Student: The target is a DUF2218 domain-containing protein from an unclassified Microbulbifer, with this sequence: MSTINKVEAEHDSQFLAFSTVIHIDSQKMIRRLCKHFAHKVNARWSSERGHIEFDMGFCDMNGSGDQLDLRCGANSGAELKEIIDCIDSHFLRFAKGVECSPQWNLMNS

The starting design is an 87-residue minibinder: NFFLGDPMNMPPEVLKNLLAQYIKIFIKDPKLRKKAEELLKQGKMLEVVKMVREEFEAAVKAGKKPSPRLKRLIRFAERIGEALKAQ

Here is the predicted structure of the unmutated complex.
């Protein structure tokens, strides 16, 4: 019998980033982002909620009409940056006519 | 509670970025915009909300008919102001 304890790392801190975008069709953006990533990773969505499970983190979305709240999380700052960059590039592609990407605030839990 | 459209649940840094978007949408005059951006940098968020509301009110007084989306944005800015006063 293996005596190797399964190392379940306690995440003493999690790297988080938050953004809120106004003046946007939140339902449409949630659908486009989640539908795109569902071809590659586990992604689920409804009209007002979205969740994307990347290998090294996640992106959560909450929509309320003209407003989209975004939260990305990862186990390291470098991985968080990769997730943010990925979300930003696809956001810009899907939000044709919008001149800027989300502005992110980094926060440790 | 991941915000859910409630300013009382938003960290100050998120509110700051949100108000920066309001400045871009509502304050077109470059001198007023720069003033609002400086107030925001100083953390004077209630003064930024006031400037945004005043620009909206001035446009309505001048005969402009705001879209339903702009009206919703202003109502939310007022909620941001109330949340800021509650601290």
């Amino acid at each position: 019998m293996s005596t190797i304890n399964k190392v379940e790392a306690e995440h003493d801190s999690q790297f988080l980033a938050f953004s809120t975008v106004i003046h946007i069709d939140s339902q449409k953006m949630i659908r486009r982002l989640c539908k795109h990533f569902a071809h590659k990773v586990n992604a689920r969505w409804s009209s007002e909620r979205g969740h994307i499970e990347f290998d090294m983190g996640f992106c959560d979305m909450n929509g309320s009409g003209d407003q989209l709240d975004l939260r990305c999380g990862a186990n390291s700052g470098a991985e968080l940056k990769e997730i943010i960059d990925c979300i930003d590039s696809h956001f810009l592609r899907f939000a044709k006519g919008v001149e800027c990407s989300p502005q992110w605030n980094l926060m440790n839990s | 509670n991941f915000f859910l459209g409630d300013p009382m649940n938003m960290p100050p840094e998120v509110l700051k970025n949100l108000l920066a978007q309001y400045i871009k949408i509502f304050i077109k005059d470059p001198k007023l915009r720069k003033k609002a951006e400086e107030l925001l940098k100083q953390g004077k968020m209630l003064e930024v909300v006031k400037m945004v509301r005043e620009e909206f009110e001035a446009a309505v007084k001048a005969g402009k008919k705001p879209s339903p989306r702009l009206k919703r944005l202003i109502r939310f800015a007022e909620r941001i102001g109330e949340a800021l006063k509650a601290q």

Where do they meet?

Tutor: On target strands that include T20 to I22, D60 to G63 and D69 to R71, and on loops carrying H23, D66, Q103 and N105. The binder reaches them with its opening loop, helix 1 and helix 4. All structures and effects on binding here are a prediction model's presumably reasonable guesses, not measurements. Each trial is compared with the template, the best design so far.

Student: The first trial is K24I. Binder K24, in helix 1, only grazes target C100. What is the expected binding outcome?

Tutor: Probably greatly diminished binding. The variant cannot be placed reliably on the target, and so slight a contact does not explain why.

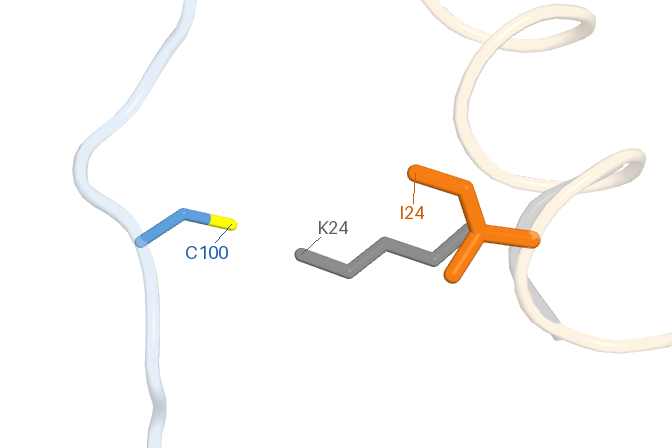
K24I is laid onto the template's pose near target C100, with the old side chain gray, the new one orange and the target blue. Each close-up shows one of several predicted models, with close polar atoms joined by dashes; a bond that most other predictions lack is treated as absent in the text.

Student: Binder N17, in helix 1, rests against target Q103 and hydrogen-bonds to target N105. Should I expect N17D to boost binding?

Tutor: No, expect a steep decline, with no dependable binding pose. Aspartate has a similar shape, but adds a charge and lacks the amide's hydrogen-bond donor, which this site may need.

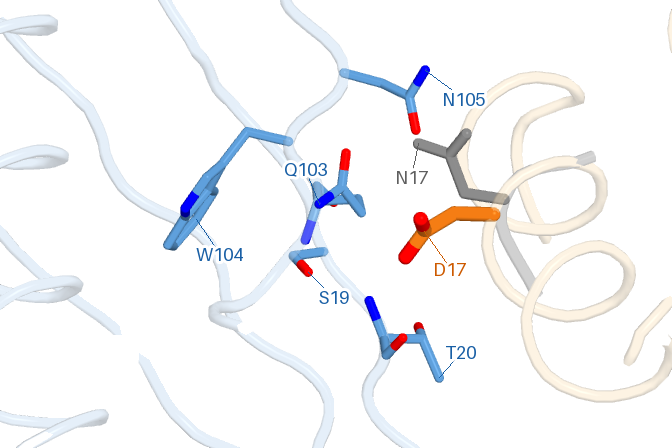
N17D is overlaid on the template's pose by target Q103, W104 and N105.

Student: Binder V14, also in helix 1, brushes target F18, T20, N105 and M107. Is this binder improved by V14R?

Tutor: It appears not; predicted binding worsens sharply, and no convincing complex emerges. A long, charged arginine may be hard to accommodate in place of a compact, nonpolar valine.

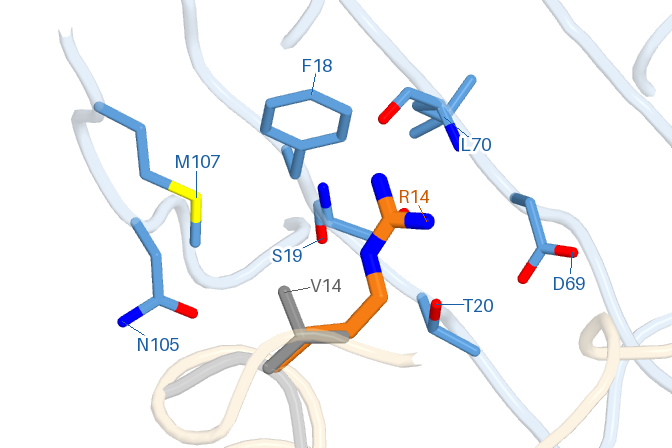
V14R is overlaid on the template's pose among target F18, T20, N105 and M107.

Student: In the binder's opening loop, F2 lies against target F18, D60 to N62 and D69 to R71, with a backbone hydrogen bond to N62. Binder M10 skims target T20, Q67 and D69. Does F2D with M10Y weaken or strengthen binding?

Tutor: It weakens predicted binding and leaves the pose uncertain. Losing the ring's broad contact is a plausible cause, but the two replacements cannot be separated.

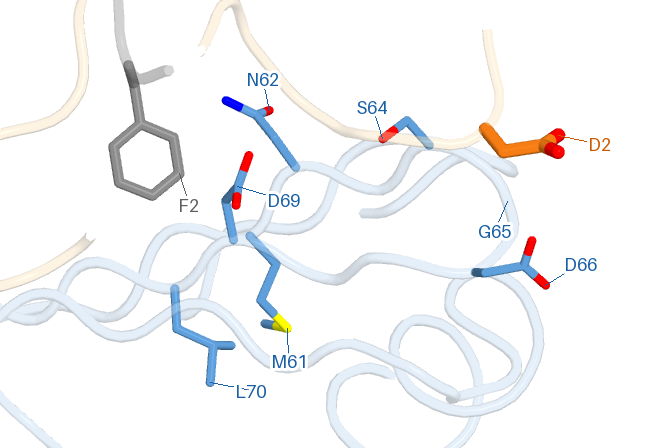
F2D is overlaid on the template's pose near target M61, N62, D69 and L70.

Student: Binder L73, in helix 4, touches target I22 and H23. If the L73T variant were made, would it lose grip on the target?

Tutor: No, its grip is predicted to tighten greatly, and it becomes the template. T73 stays against target H23 and now hydrogen-bonds to it, suggesting that a small polar side chain suits this histidine. Binder L4 also gains contacts with target S64 and Q67 and a backbone hydrogen bond to target D69, which binder F3 stops touching.

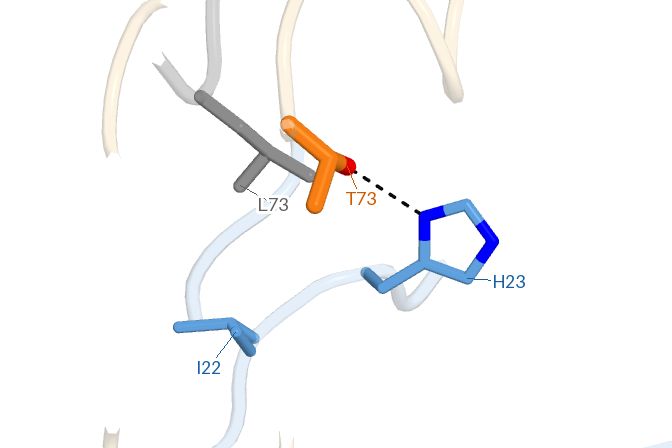
L73T is shown beside target I22 and H23.

Student: On this template, binder N17 still meets target Q103 and bonds to N105. Would you expect N17D to destabilise the complex here?

Tutor: Yes, the complex is likely much destabilised, again with no trustworthy pose. The gain in helix 4 apparently cannot make up for losing this amide.

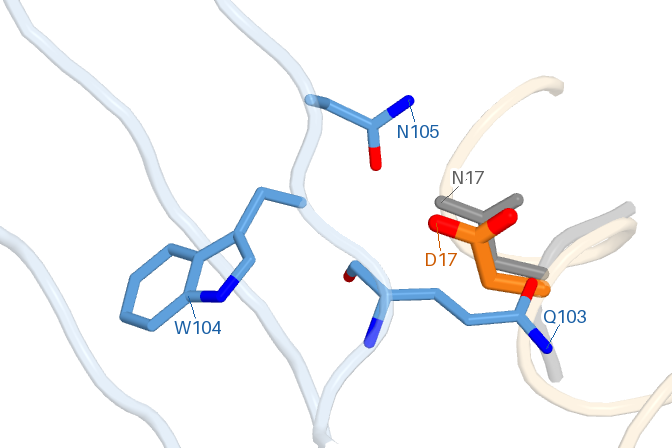
N17D is laid onto the template's pose beside target Q103, W104 and N105.

Student: Binder T73 both touches and hydrogen-bonds to target H23. What is the expected outcome of T73S?

Tutor: Probably diminished binding. Serine keeps the hydrogen bond but loses the packing, presumably for want of threonine's methyl group. Binder F2 also parts from target D60, and binder L4 from target D69.

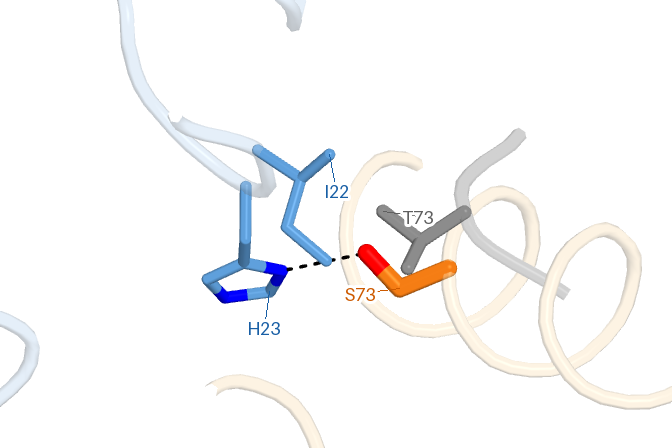
T73S is shown with target I22 and H23.

Student: In helix 1, binder E13 now just brushes target N105, while binder L18 leans on target T20. Should I expect E13H with L18T to boost binding?

Tutor: No, expect about the same, so the template stays. H13 meets target F18 and N105, and binder T18 meets target I22. Binder L4 loses target Q67, however, and binder R33 loses a salt bridge to target E99. The gains and losses may cancel.

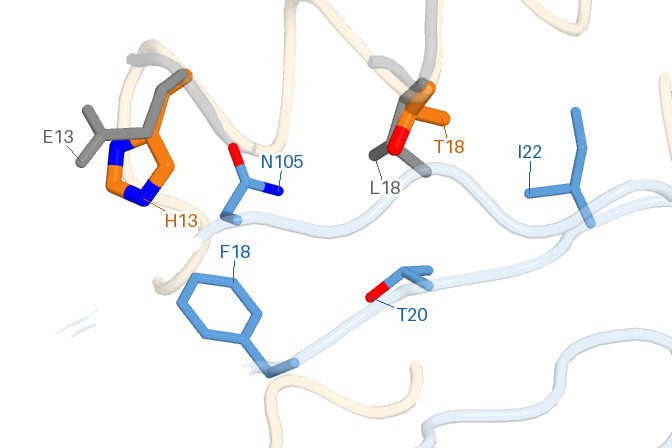
L18T and E13H appear with target F18, T20, I22 and N105.

Student: Binder V14 lightly touches target T20 and N105 in this template. Is the binder improved by V14S?

Tutor: It appears not; predicted binding is far worse. S14 only grazes target N105, and the pose shifts, with binder F2 leaving target N62 and D69 and binder L4 leaving target S64. Since arginine also fares badly, a nonpolar residue here may help seat the binder.

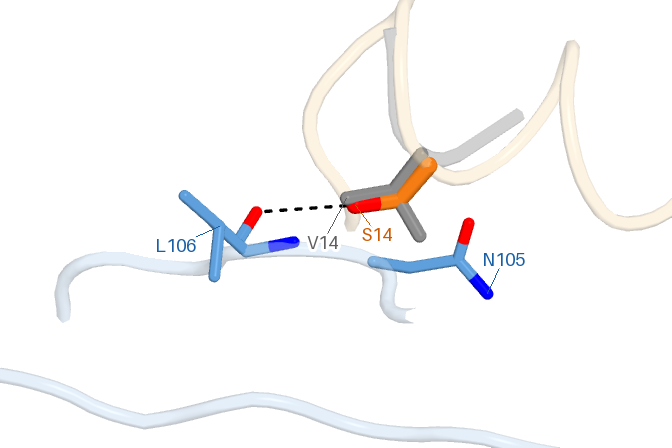
V14S is shown near target N105 and L106, with the old binder laid onto the new pose.

Student: Binder Y22, in helix 1, sits against target I22. Does Y22M weaken or strengthen binding?

Tutor: It strengthens predicted binding and joins the template. M22 keeps the contact with target I22, although binder L4 loses target S64. Flexible, nonpolar methionine may fit around the isoleucine better than a rigid ring does.

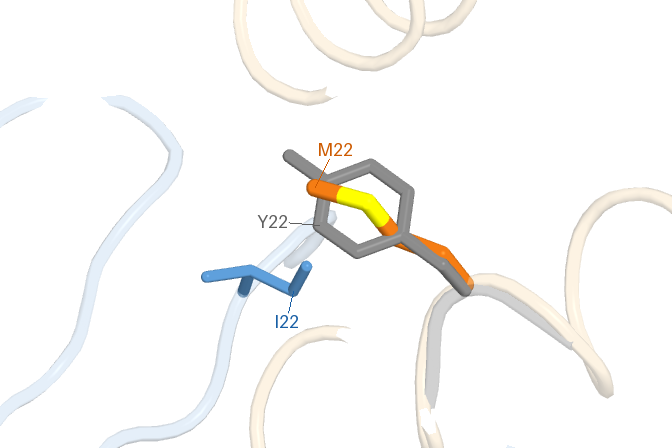
Y22M is shown next to target I22.

Student: Binder L4, in the opening loop, rests on target Q67. Would an L4F variant lose grip?

Tutor: No, its modelled grip stays about the same, and the template keeps leucine. F4 meets the same glutamine, so the larger ring seems to add little.

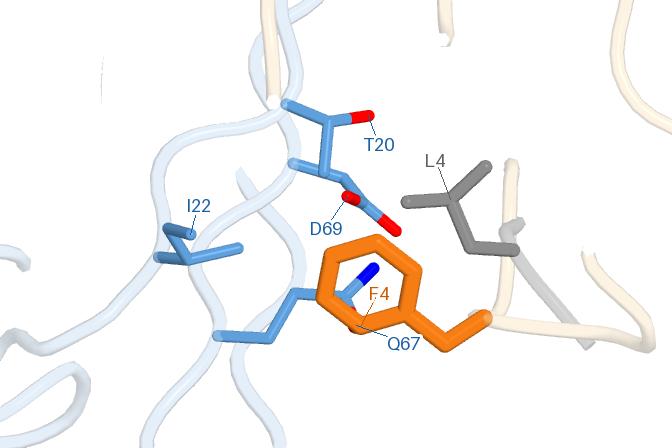
L4F appears with target T20, I22, Q67 and D69.

Student: Binder G5, in that loop, has no consistent target contact, and binder A20, in helix 1, skims target Q103. Would you expect G5T with A20S to destabilise the complex?

Tutor: No, the complex is likely stabilised, and both replacements enter the template. T5 just reaches target Q67, while S20 hydrogen-bonds to target Q103. Pairing a hydroxyl with that amide could explain the gain, but this trial cannot assign the credit.

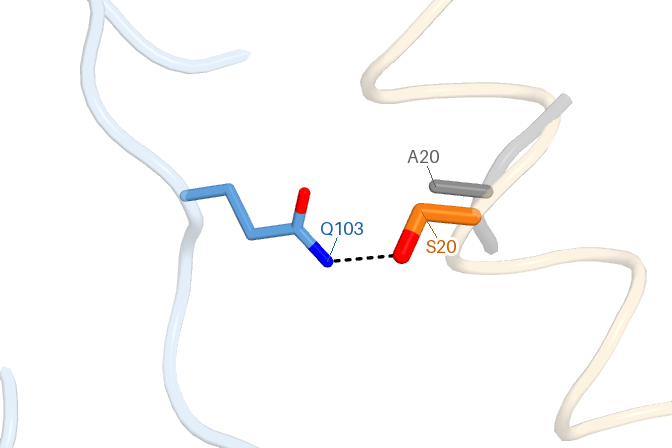
A20S is shown beside target Q103.

Student: Back at binder N17, with its contact to target Q103 and hydrogen bond to N105, what is the expected outcome of N17T?

Tutor: Probably much diminished binding, with no reliable placement on the target. Threonine is polar and neutral, but shorter and branched. Together with N17D, this suggests that both the reach and the chemistry of asparagine matter.

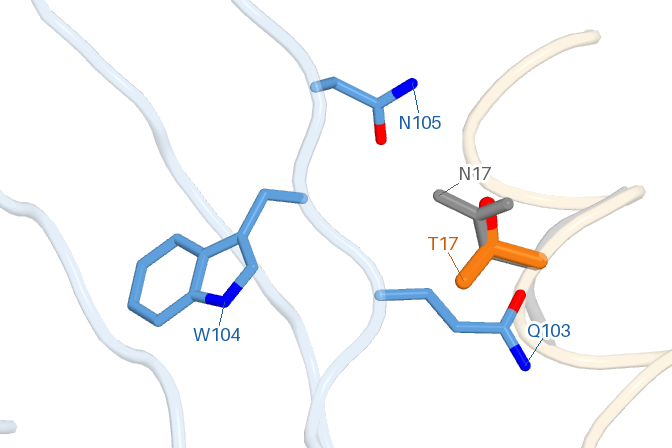
N17T is overlaid on the template's pose near target Q103, W104 and N105.

Student: Binder T73 still lies against target H23 and bonds to it. Should I expect T73V to boost binding?

Tutor: No, expect a large decline. Valine still touches the histidine but cannot hydrogen-bond through its side chain. It has nearly threonine's shape, so swapping the hydroxyl for a methyl is the likely cause.

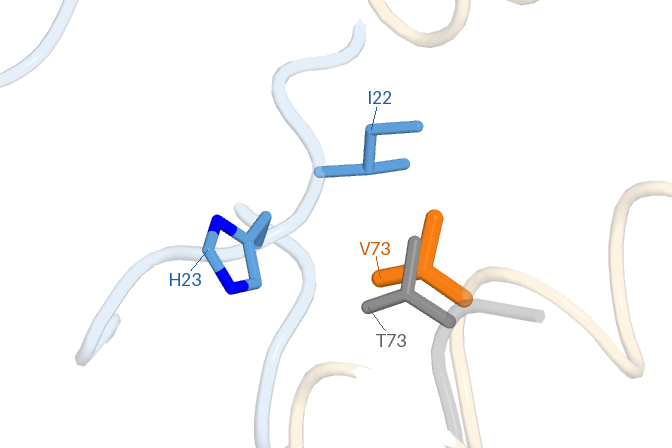
T73V appears beside target I22 and H23.

Student: Binder S20 hydrogen-bonds to target Q103, as binder T73 does to target H23. Is the binder improved by S20A with T73A?

Tutor: It appears not; predicted binding worsens. Both bonds vanish, and each alanine only brushes its partner, so either could be responsible. The drop is milder than with T73V, hinting that nonpolar bulk beside the histidine has a cost of its own.

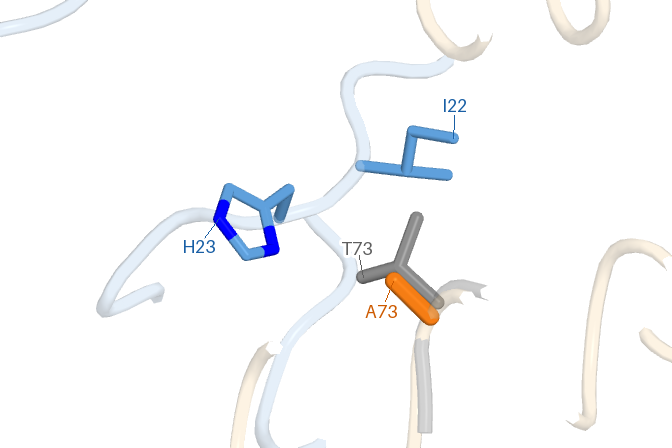
T73A is shown near target I22 and H23.

Student: In helix 4, binder R69 touches target H23, D25 and D66, forming a salt bridge with D66. Binder L70 also touches target H23. Does R69H with L70H weaken or strengthen binding?

Tutor: It greatly weakens predicted binding. H69 still meets target H23 and D66, but loses D25 and trades the salt bridge for a hydrogen bond. H70 stays against target H23. Two new rings may fit poorly around that histidine, though neither can be blamed alone.

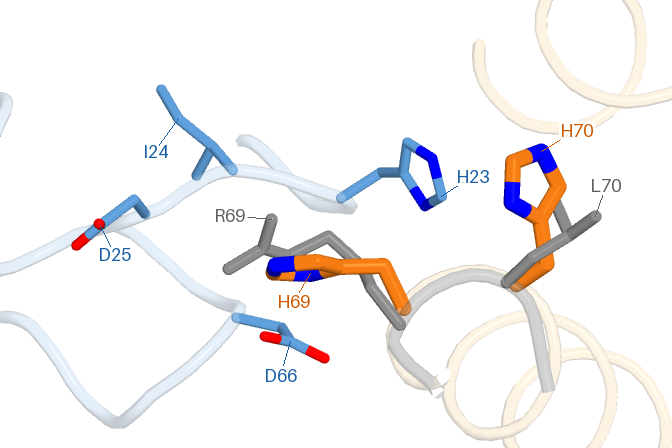
R69H and L70H appear with target H23, I24, D25 and D66.

Student: Suppose only binder R69 changes, the residue that forms the salt bridge with target D66. Would an R69Q variant lose grip?

Tutor: No, its predicted grip is about the same, and the template keeps arginine. Q69 touches target H23 and D66 and hydrogen-bonds to D66 and the backbone of target I24. The charge thus seems dispensable when a flexible polar side chain supplies other bonds.

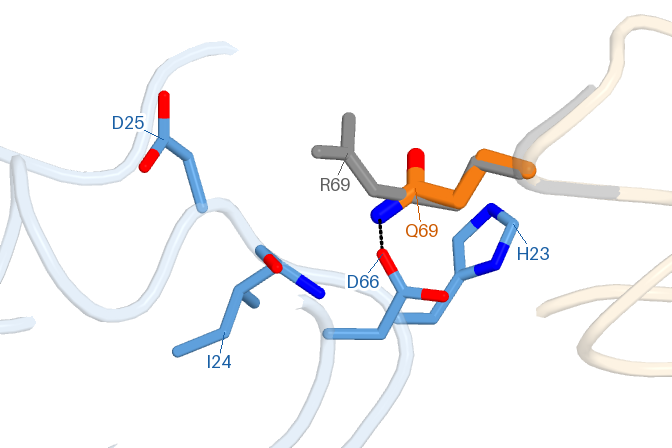
R69Q is shown among target H23, I24, D25 and D66.

Student: Binder F3, in the opening loop, lies on target N62, and binder V14 grazes target N105. Would you expect F3Y with V14L to destabilise the complex?

Tutor: No, its stability likely stays about the same, so neither is kept. Y3 meets target I22 and D66 and hydrogen-bonds to the backbone of target H23, while L14 has no lasting contact. Binder N17 gains a hydrogen bond to target Q103, but binder F2 loses target N62 and D69, and binder L18 loses target T20. These changes may offset each other.

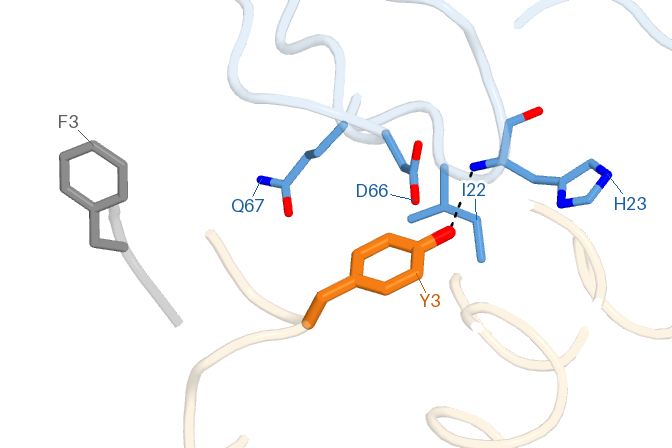
F3Y is shown with target I22, H23, D66 and Q67, with the old binder laid onto the new pose.

Student: Which design is best overall?

Tutor: The template carrying G5T, A20S, Y22M and L73T. It is predicted to bind far better than the start, with a confidently modelled interface. Its sequence is: NFFLTDPMNMPPEVLKNLLSQMIKIFIKDPKLRKKAEELLKQGKMLEVVKMVREEFEAAVKAGKKPSPRLKRTIRFAERIGEALKAQ

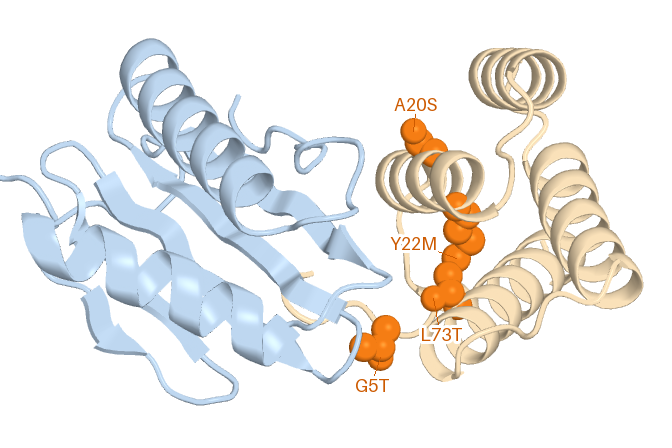
The whole final complex has the target in pale blue and the binder in pale orange, with side chains that differ from the start as orange spheres.

Student: What does this target want from a binder?

Tutor: The predictions favor well-fitted, neutral hydrogen-bonding groups facing the target's loops. Binder position 73 does best with threonine, which offers target H23 both a bond and packing. Position 17 favors asparagine for target Q103 and N105. Serine at 20 adds a bond to target Q103, though its benefit is seen only alongside T5.

Around target I22, they favor methionine at binder position 22, with binder F76 alongside and Q21 bonding to the target backbone. Binder F2 spreads its ring over the neighbouring strands. Binder R69 and R72 form salt bridges with target D66, although glutamine serves about as well at 69.

The predictions disfavor leucine or valine at binder position 73, aspartate or threonine at 17, histidines at both 69 and 70, and F2D paired with M10Y. They also caution against treating light contacts as free to change: they favor keeping binder K24 over isoleucine, and keeping position 14 nonpolar.